Biochemist: The target is a bacterial dinitrogenase iron-molybdenum cofactor biosynthesis protein: MKVIVTSEGKNLDSKVDQRFGRAKYFMLVDTDTMEYQVIDNEAVSQGGGAGVKAAQITIDSGAKVLLTGNVGPNAYEVLKSGGMDIIVGVNGTIREAIQKFKSGELKSEGGPNVASHHGLQ

The starting nanobody, numbered sequentially along its chain, is: QVQLVESGGGLVRTGGSLRLSCAASGSTEGVIFMKWYRQAPGLQREWIATIFRDRSPDYASSVEGRFTGSRENEETVYLYLNNLEPEDTAVYYCEVFNVFELKHYWGQGTQVTVSS

Co-folded model of the target and the binder:
């Protein structure tokens, strides 16, 4: 499964970036192989609309799940409408976040059956 | 403002096929994916497919393997309905979310009726 995580750095021992729209990097991780790709967040330099642009980047990556600290309401609506499963309040390193996700410890806040709706409400 | 027009619905027998189309017009700059829903009589509207700009479509498990979505261009998508069954009888809707307006837009729908 492809998971995307907001990251302060470029490796799995980097900290989860608590900002979604202005995160330094997105880490696209295959949770089956632990191979990963670093994506520079081009939205970080935007004066406005960074959250929407960041959401577009993460949706286009093909990830099914986002792990991050905080997501603004506009970015959340774009991500949800794009079918992304969103997990907020994630702390620690990227490696720790992915391990918690794989073990089932991390759950979507307000955890709906998101895949069945793809942005219905 | 975005306007959506669906077409291609009709009456087919079980095992038949149809191609639905959805054309968006107006302020389409904020439309980055387009979705198909359906609503059978007495049921809630069901998401069935999302057509993205730069990746493969997503499908509901109820239609995966039988329905195929594709994009003709930035404003027009298709939904190919194959191996239709009576349970696929519904009004099929196209929907978009305009990311700059934060608003959902729906078409009027196109009726698909699958006879035994």
């Amino acid at each position: 499964m492809k998971v995307i995580v907001t990251s302060e750095g470029k490796n799995l021992d980097s900290k989860v970036d608590q900002r979604f729209g202005r995160a330094k990097y997105f880490m696209l991780v295959d949770t089956d192989t632990m191979e990963y790709q670093v994506i520079d967040n081009e939205a970080v330099s935007q004066g406005g609309g960074a959250g929407v642009k960041a959401a577009q980047i993460t949706i286009d990556s093909g990830a099914k799940v986002l792990l991050t600290g905080n997501v603004g309401p506009n970015a959340y609506e774009v991500l949800k409408s794009g079918g992304m499963d969103i997990i907020v309040g994630v702390n620690g390193t990227i490696r720790e976040a992915i391990q918690k996700f794989k073990s089932g410890e991390l759950k979507s806040e307000g955890g709906p059956n998101v895949a069945s709706h793809h942005g219905l409400q | 403002q975005v306007q959506l027009v669906e077409s291609g619905g009709g009456l087919v027998r079980t095992g038949g096929s149809l191609r639905l189309s959805c054309a968006a017009s107006g302020s389409t700059e904020g439309v980055i994916f387009m979705k198909w829903y359906r609503q059978a009589p007495g049921l809630q509207r069901e998401w069935i497919a999302t057509i993205f700009r730069d990746r493969s479509p997503d499908y509901a498990s109820s239609v995966e393997g039988r329905f195929t979505g594709s994009r003709e261009n930035e404003e027009t998508v298709y939904l190919y309905l194959n191996n239709l069954e009576p349970e696929d009888t519904a009004v099929y809707y196209c929907e978009v979310f305009n990311v700059f307006e934060l608003k959902h837009y729906w078409g009027q729908g196109t009726q698909v009726t699958v006879s035994s």

All structures and binding effects here are computed estimates, untested by experiment.

The first trial is R55G/L102I. The binder's Arg55, in CDR2, hydrogen-bonds to the backbone of target Ile59 and lies against Gly62, near the like-charged Lys64. Our Leu102, in CDR3, rests on target Asn74. Is predicted binding up, down or flat?

Structural biologist: Down, with no reliable pose, so the starting design remains the parent sequence. Glycine may sacrifice useful arginine contacts, but this pair doesn't separate the mutations.

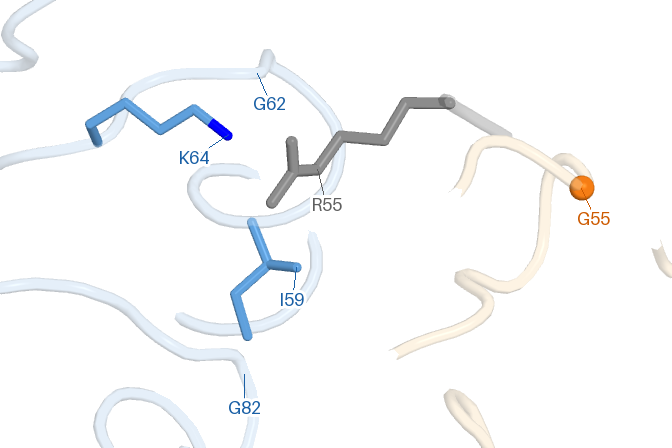
R55G overlaid on the parent pose near target Ile59, Gly62 and Lys64, with old side chains gray, new ones orange and target residues blue. Dashes in these pictures mark polar contacts in a single prediction; the description keeps to bonds found in a majority of the models.

Biochemist: Our Phe33, in CDR1, lies against target Ser81 and Gly82. Predicted verdict on F33N?

Structural biologist: Strongly detrimental, and the binder's placement becomes uncertain. Glycine leaves backbone exposed, which a flat ring probably covers better than a small amide.

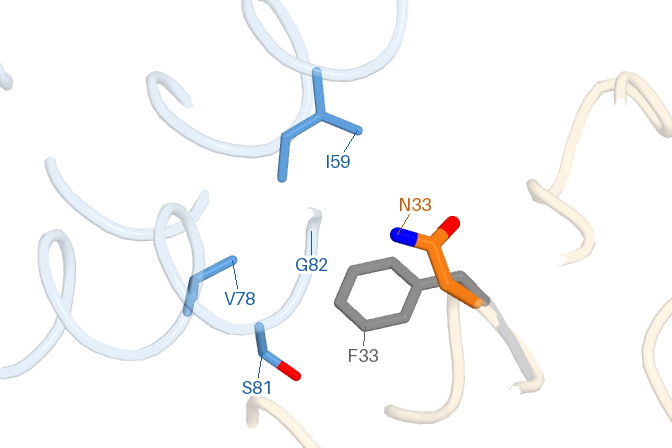
F33N overlaid on the parent pose near target Ser81 and Gly82.

Biochemist: Our Met34 has no consistent target contact, while Phe97 in CDR3 touches target Glu77, Val78 and Ser81. Is modeled binding gained or reduced with M34K/F97L?

Structural biologist: Gained, substantially, and both mutations enter the parent sequence. Leu97 keeps those contacts and Lys34 makes no steady ones. Our His104 gains a hydrogen bond to target Glu77, while our Tyr37 leaves target Leu120. Smaller leucine may let CDR3 settle better, though neither mutation can claim the credit alone.

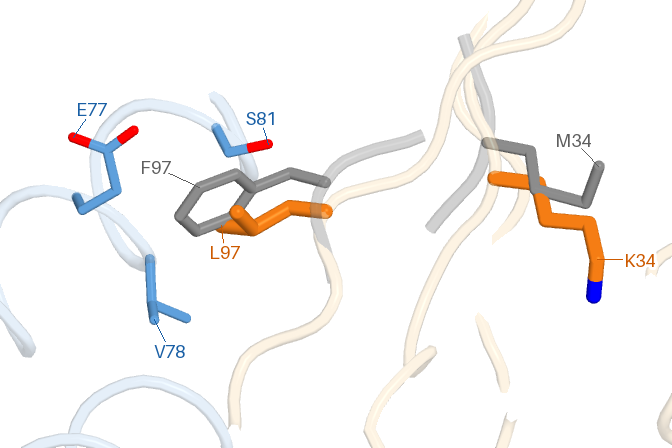
F97L and M34K, with target Glu77, Val78 and Ser81.

Biochemist: Our Lys35 hydrogen-bonds to the backbone of target Ser81. Up, down or flat for predicted binding after K35S?

Structural biologist: Far down, without a dependable pose. Serine is probably too short to reach that backbone.

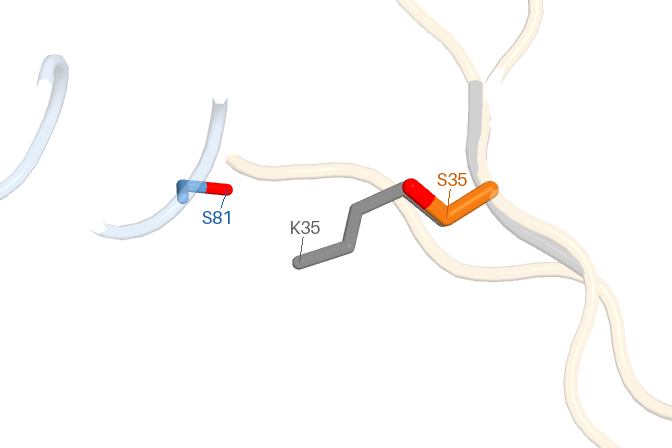
K35S overlaid on the parent pose near target Ser81.

Biochemist: Our Phe52, in CDR2, leans on target Ile59. What is the computed verdict on F52Q?

Structural biologist: Very detrimental, and the docking is unresolved. Flexible, polar glutamine likely makes a poor substitute for a ring against isoleucine.

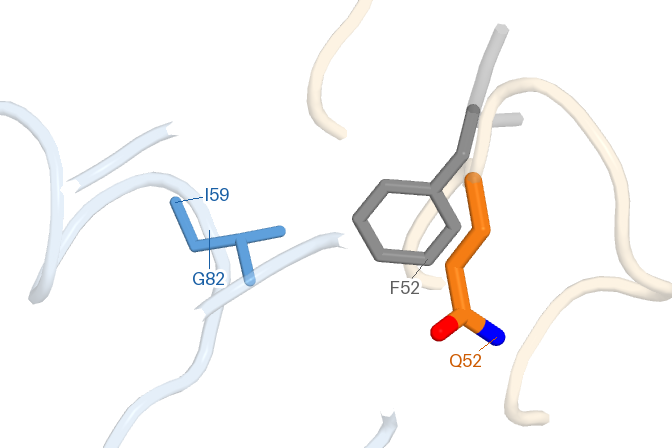
F52Q overlaid on the parent pose near target Ile59 and Gly82.

Biochemist: Our Ile32 contacts target Gln56, and our Leu97 meets Glu77, Val78 and Ser81. Does I32V/L97W gain or reduce predicted binding?

Structural biologist: It reduces it sharply, leaving no trustworthy pose. Tryptophan could crowd the target helix, or valine could fall short of Gln56. The parent sequence stands.

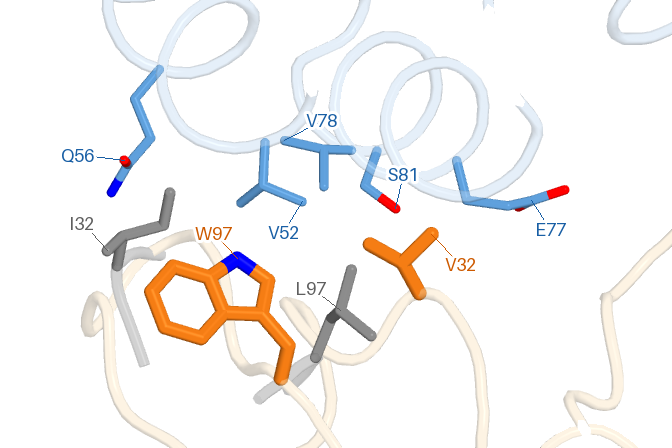
L97W and I32V, with target Gln56, Glu77, Val78 and Ser81.

Biochemist: F33I/R53T replaces our ring over target Ser81 and Gly82, plus an arginine that grazes target Gln56. Is modeled binding up, down or flat?

Structural biologist: Steeply down, with the placement in doubt. Losing the ring would fit the F33N result, but R53T may contribute.

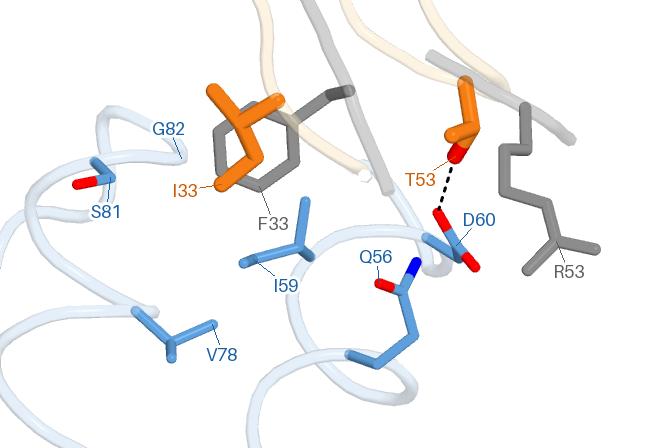
F33I and R53T, with target Gln56, Asp60, Ser81 and Gly82.

Biochemist: Our Asp54, in CDR2, sits near target Asp60, another negative charge. Predicted verdict on D54R?

Structural biologist: Beneficial, so it joins the parent sequence. Arg54 lies against Asp60 and forms a salt bridge, apparently turning repulsion into attraction.

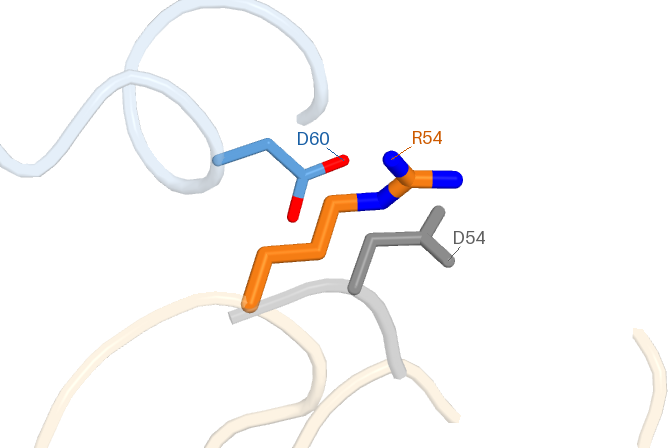
D54R beside target Asp60.

Biochemist: Our Phe52 now covers target Ile59 and Gly82. Is computed binding gained or reduced with F52I?

Structural biologist: Greatly reduced. Ile52 only brushes target Ile59 and Asp60. Hydrophobicity alone seems insufficient without the ring's reach and flat face.

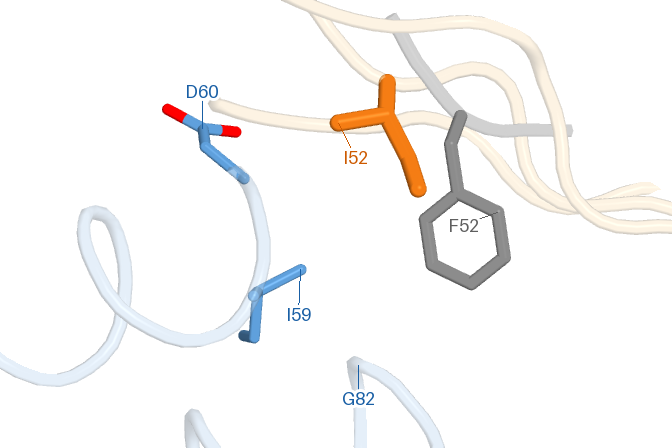
F52I with target Ile59, Asp60 and Gly82.

Biochemist: F52Y alters that same ring over target Ile59 and Gly82. Up, down or flat in the prediction?

Structural biologist: Flat, so phenylalanine stays. Tyrosine preserves both contacts and hydrogen-bonds to the Gly82 backbone. The ring seems to be what matters, and the new bond may only repay the hydroxyl's loss of water.

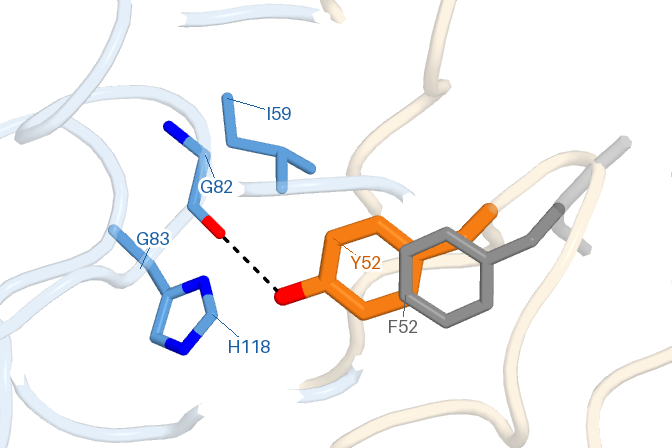
F52Y with target Ile59 and Gly82.

Biochemist: Our Asp58, in CDR2, forms a salt bridge with target Lys64, and our Leu102 rests on Asn74. Modeled verdict on D58Y/L102N?

Structural biologist: Highly detrimental. Tyr58 merely skims target Ala63, Lys64, Gly82 and Gly83, and Asn102 scarcely reaches Asn74 and Glu77. Our Phe100 picks up target Val52 and our Arg55 no longer sits near Lys64, but these apparently cannot offset the lost bridge, the lost packing, or both.

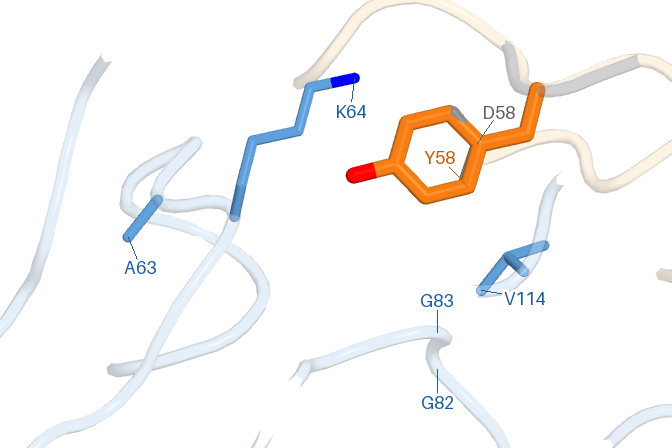
D58Y near target Ala63, Lys64 and Gly82, with the old binder overlaid on the new pose.

Biochemist: Our Phe33 now spans target Ile59, Ser81 and Gly82, and our Arg55 touches Gly62 near Lys64. Is predicted binding gained or reduced with F33T/R55W?

Structural biologist: Heavily reduced, and no convincing pose emerges. Ring loss is again a suspect, although bulky tryptophan might also fit the target loop badly.

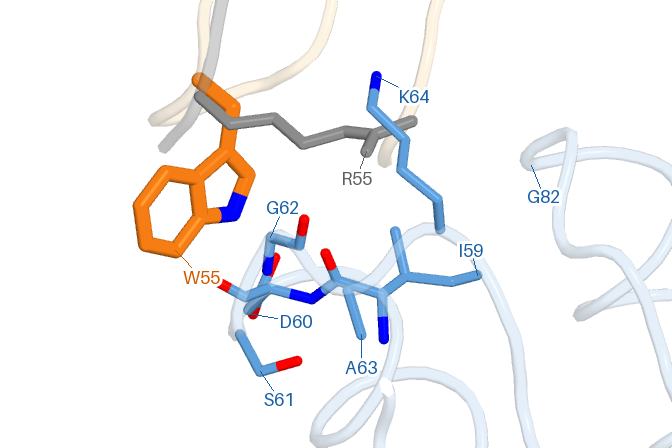
R55W overlaid on the parent pose near target Gly62 and Lys64.

Biochemist: Our Phe100, in CDR3, just grazes target Gln56. Up, down or flat for computed binding after F100L?

Structural biologist: Flat, and it isn't kept. Leu100 has no steady contact, while our Leu97 rests against target Ser81. This ring appears dispensable.

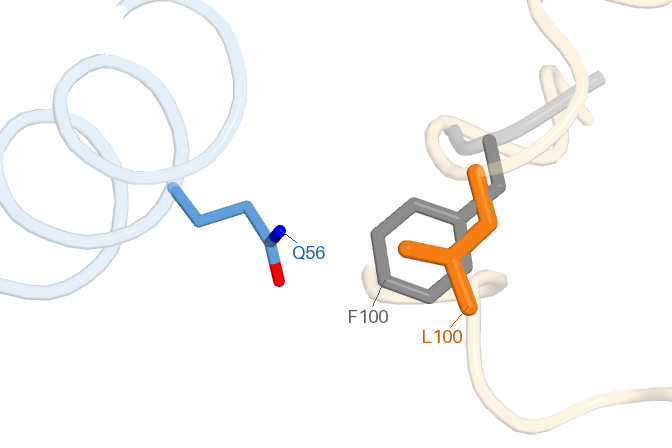
F100L near target Gln56.

Biochemist: F33S/K35T changes our ring over target Ile59, Ser81 and Gly82, and our lysine bonded to Ser81's backbone. Predicted verdict?

Structural biologist: Severely detrimental, with uncertain docking. Both positions have already suffered from shorter side chains individually, so either could be responsible.

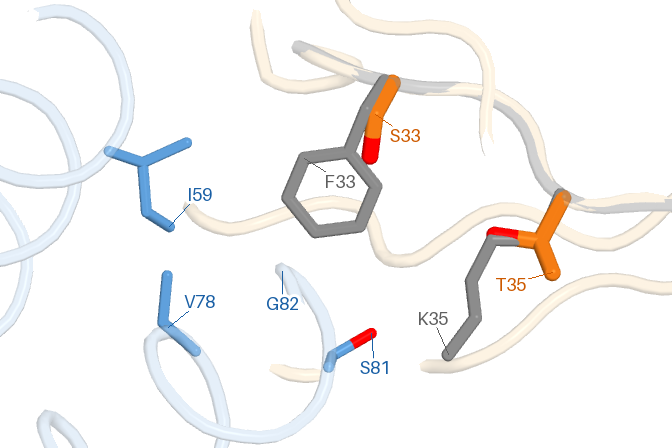
F33S and K35T overlaid on the parent pose near target Ile59, Ser81 and Gly82.

Biochemist: Our Val99, in CDR3, touches target Val52, Gln56 and Val78. Is modeled binding gained or reduced with V99T?

Structural biologist: Gained, and the parent sequence takes it. Thr99 gives up Val52 but keeps Val78 and hydrogen-bonds to Gln56. Threonine resembles valine in shape, so it likely suits this partly polar patch by offering both a methyl and a hydroxyl.

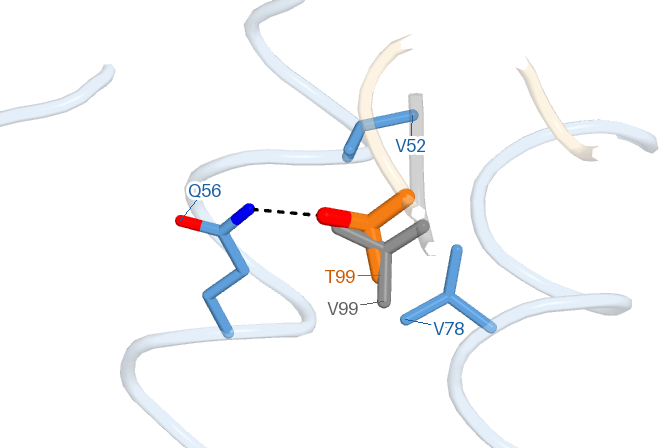
V99T with target Val52, Gln56 and Val78.

Biochemist: Next is L102I alone, at our contact with target Asn74. Is predicted binding up, down or flat?

Structural biologist: Flat, so leucine remains. Ile102 touches target Asn74 and Glu77, and seems an equivalent nonpolar cover. That points toward R55G for the first trial's loss, though the parent sequence has since changed.

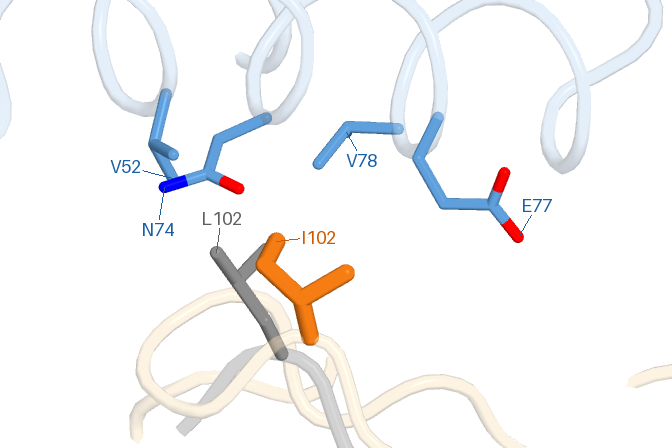
L102I with target Asn74 and Glu77.

Biochemist: Our Phe100 lightly touches target Gln56, and our His104, in CDR3, hydrogen-bonds to Glu77. Computed verdict on F100N/H104Y?

Structural biologist: Beneficial, and both are carried forward. Asn100 still only grazes Gln56, while Tyr104 both hydrogen-bonds to Glu77 and lies against it. The larger ring plausibly helps, but neither mutation is tried alone.

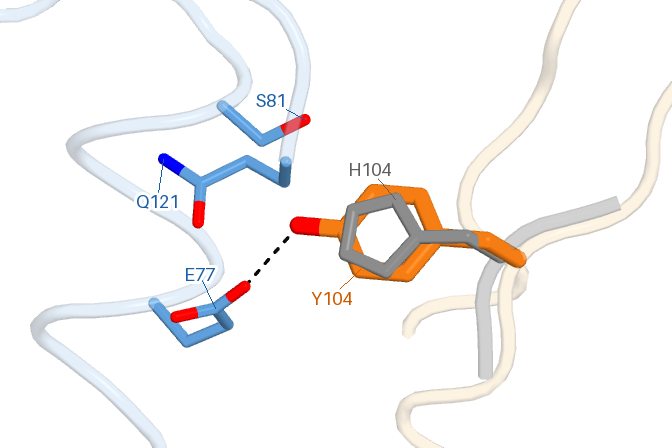
H104Y with target Glu77 and Ser81.

Biochemist: Our Thr28, in CDR1, makes no lasting target contact. Is predicted binding gained or reduced with T28I?

Structural biologist: Neither; it's essentially unchanged, and threonine stays. Ile28 also lacks a steady contact, so its extra hydrophobic surface presumably goes unused.

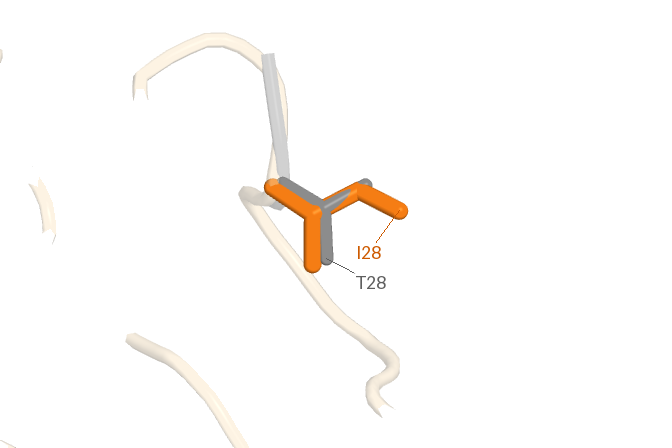
T28I, with no target residue close enough to draw.

Biochemist: Which design comes out best overall?

Structural biologist: The one carrying M34K/D54R/F97L/V99T/F100N/H104Y. It has a confidently modeled interface and is predicted to bind far better than the start: QVQLVESGGGLVRTGGSLRLSCAASGSTEGVIFKKWYRQAPGLQREWIATIFRRRSPDYASSVEGRFTGSRENEETVYLYLNNLEPEDTAVYYCEVLNTNELKYYWGQGTQVTVSS

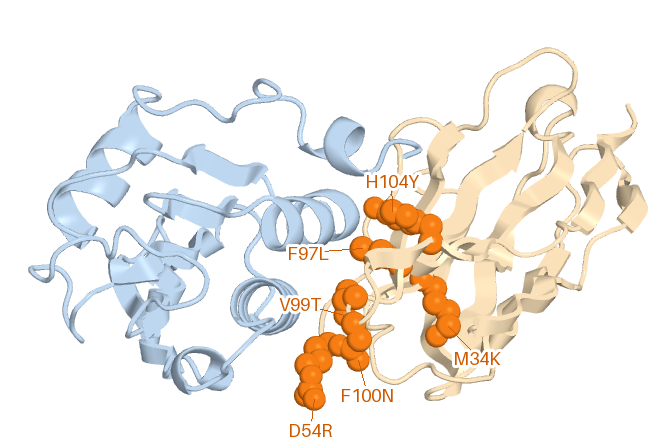
The final complex, with the target pale blue, the binder pale orange and side chains that differ from the start as orange spheres.

Biochemist: What does this target want from a binder?

Structural biologist: The predictions favor aromatic rings at binder positions 33 and 52, covering target Ile59 and Gly82, with Ile32 packed alongside. Position 52 accepts phenylalanine or tyrosine. Our Lys35 supplies the reach to bond with target Ser81's backbone.

In CDR2, they favor complementary charges: Arg54 pairs with target Asp60, as Arg53 also does in the final model, and Asp58 pairs with target Lys64. Our Arg55 looks worth retaining despite that nearby lysine.

In CDR3, they favor modest side chains against target Val78, with leucine at 97 and threonine at 99, which also bonds to target Gln56. Leucine or isoleucine at 102 covers target Asn74, and tyrosine at 104 engages target Glu77. The support for Leu97 and Tyr104 comes from paired mutations, and binder positions 28 and 100 look permissive.

The models argue against removing either central ring, shortening Lys35 or placing an acid opposite target Asp60. More tentatively, they also discourage tryptophan at 97 and breaking Asp58's salt bridge.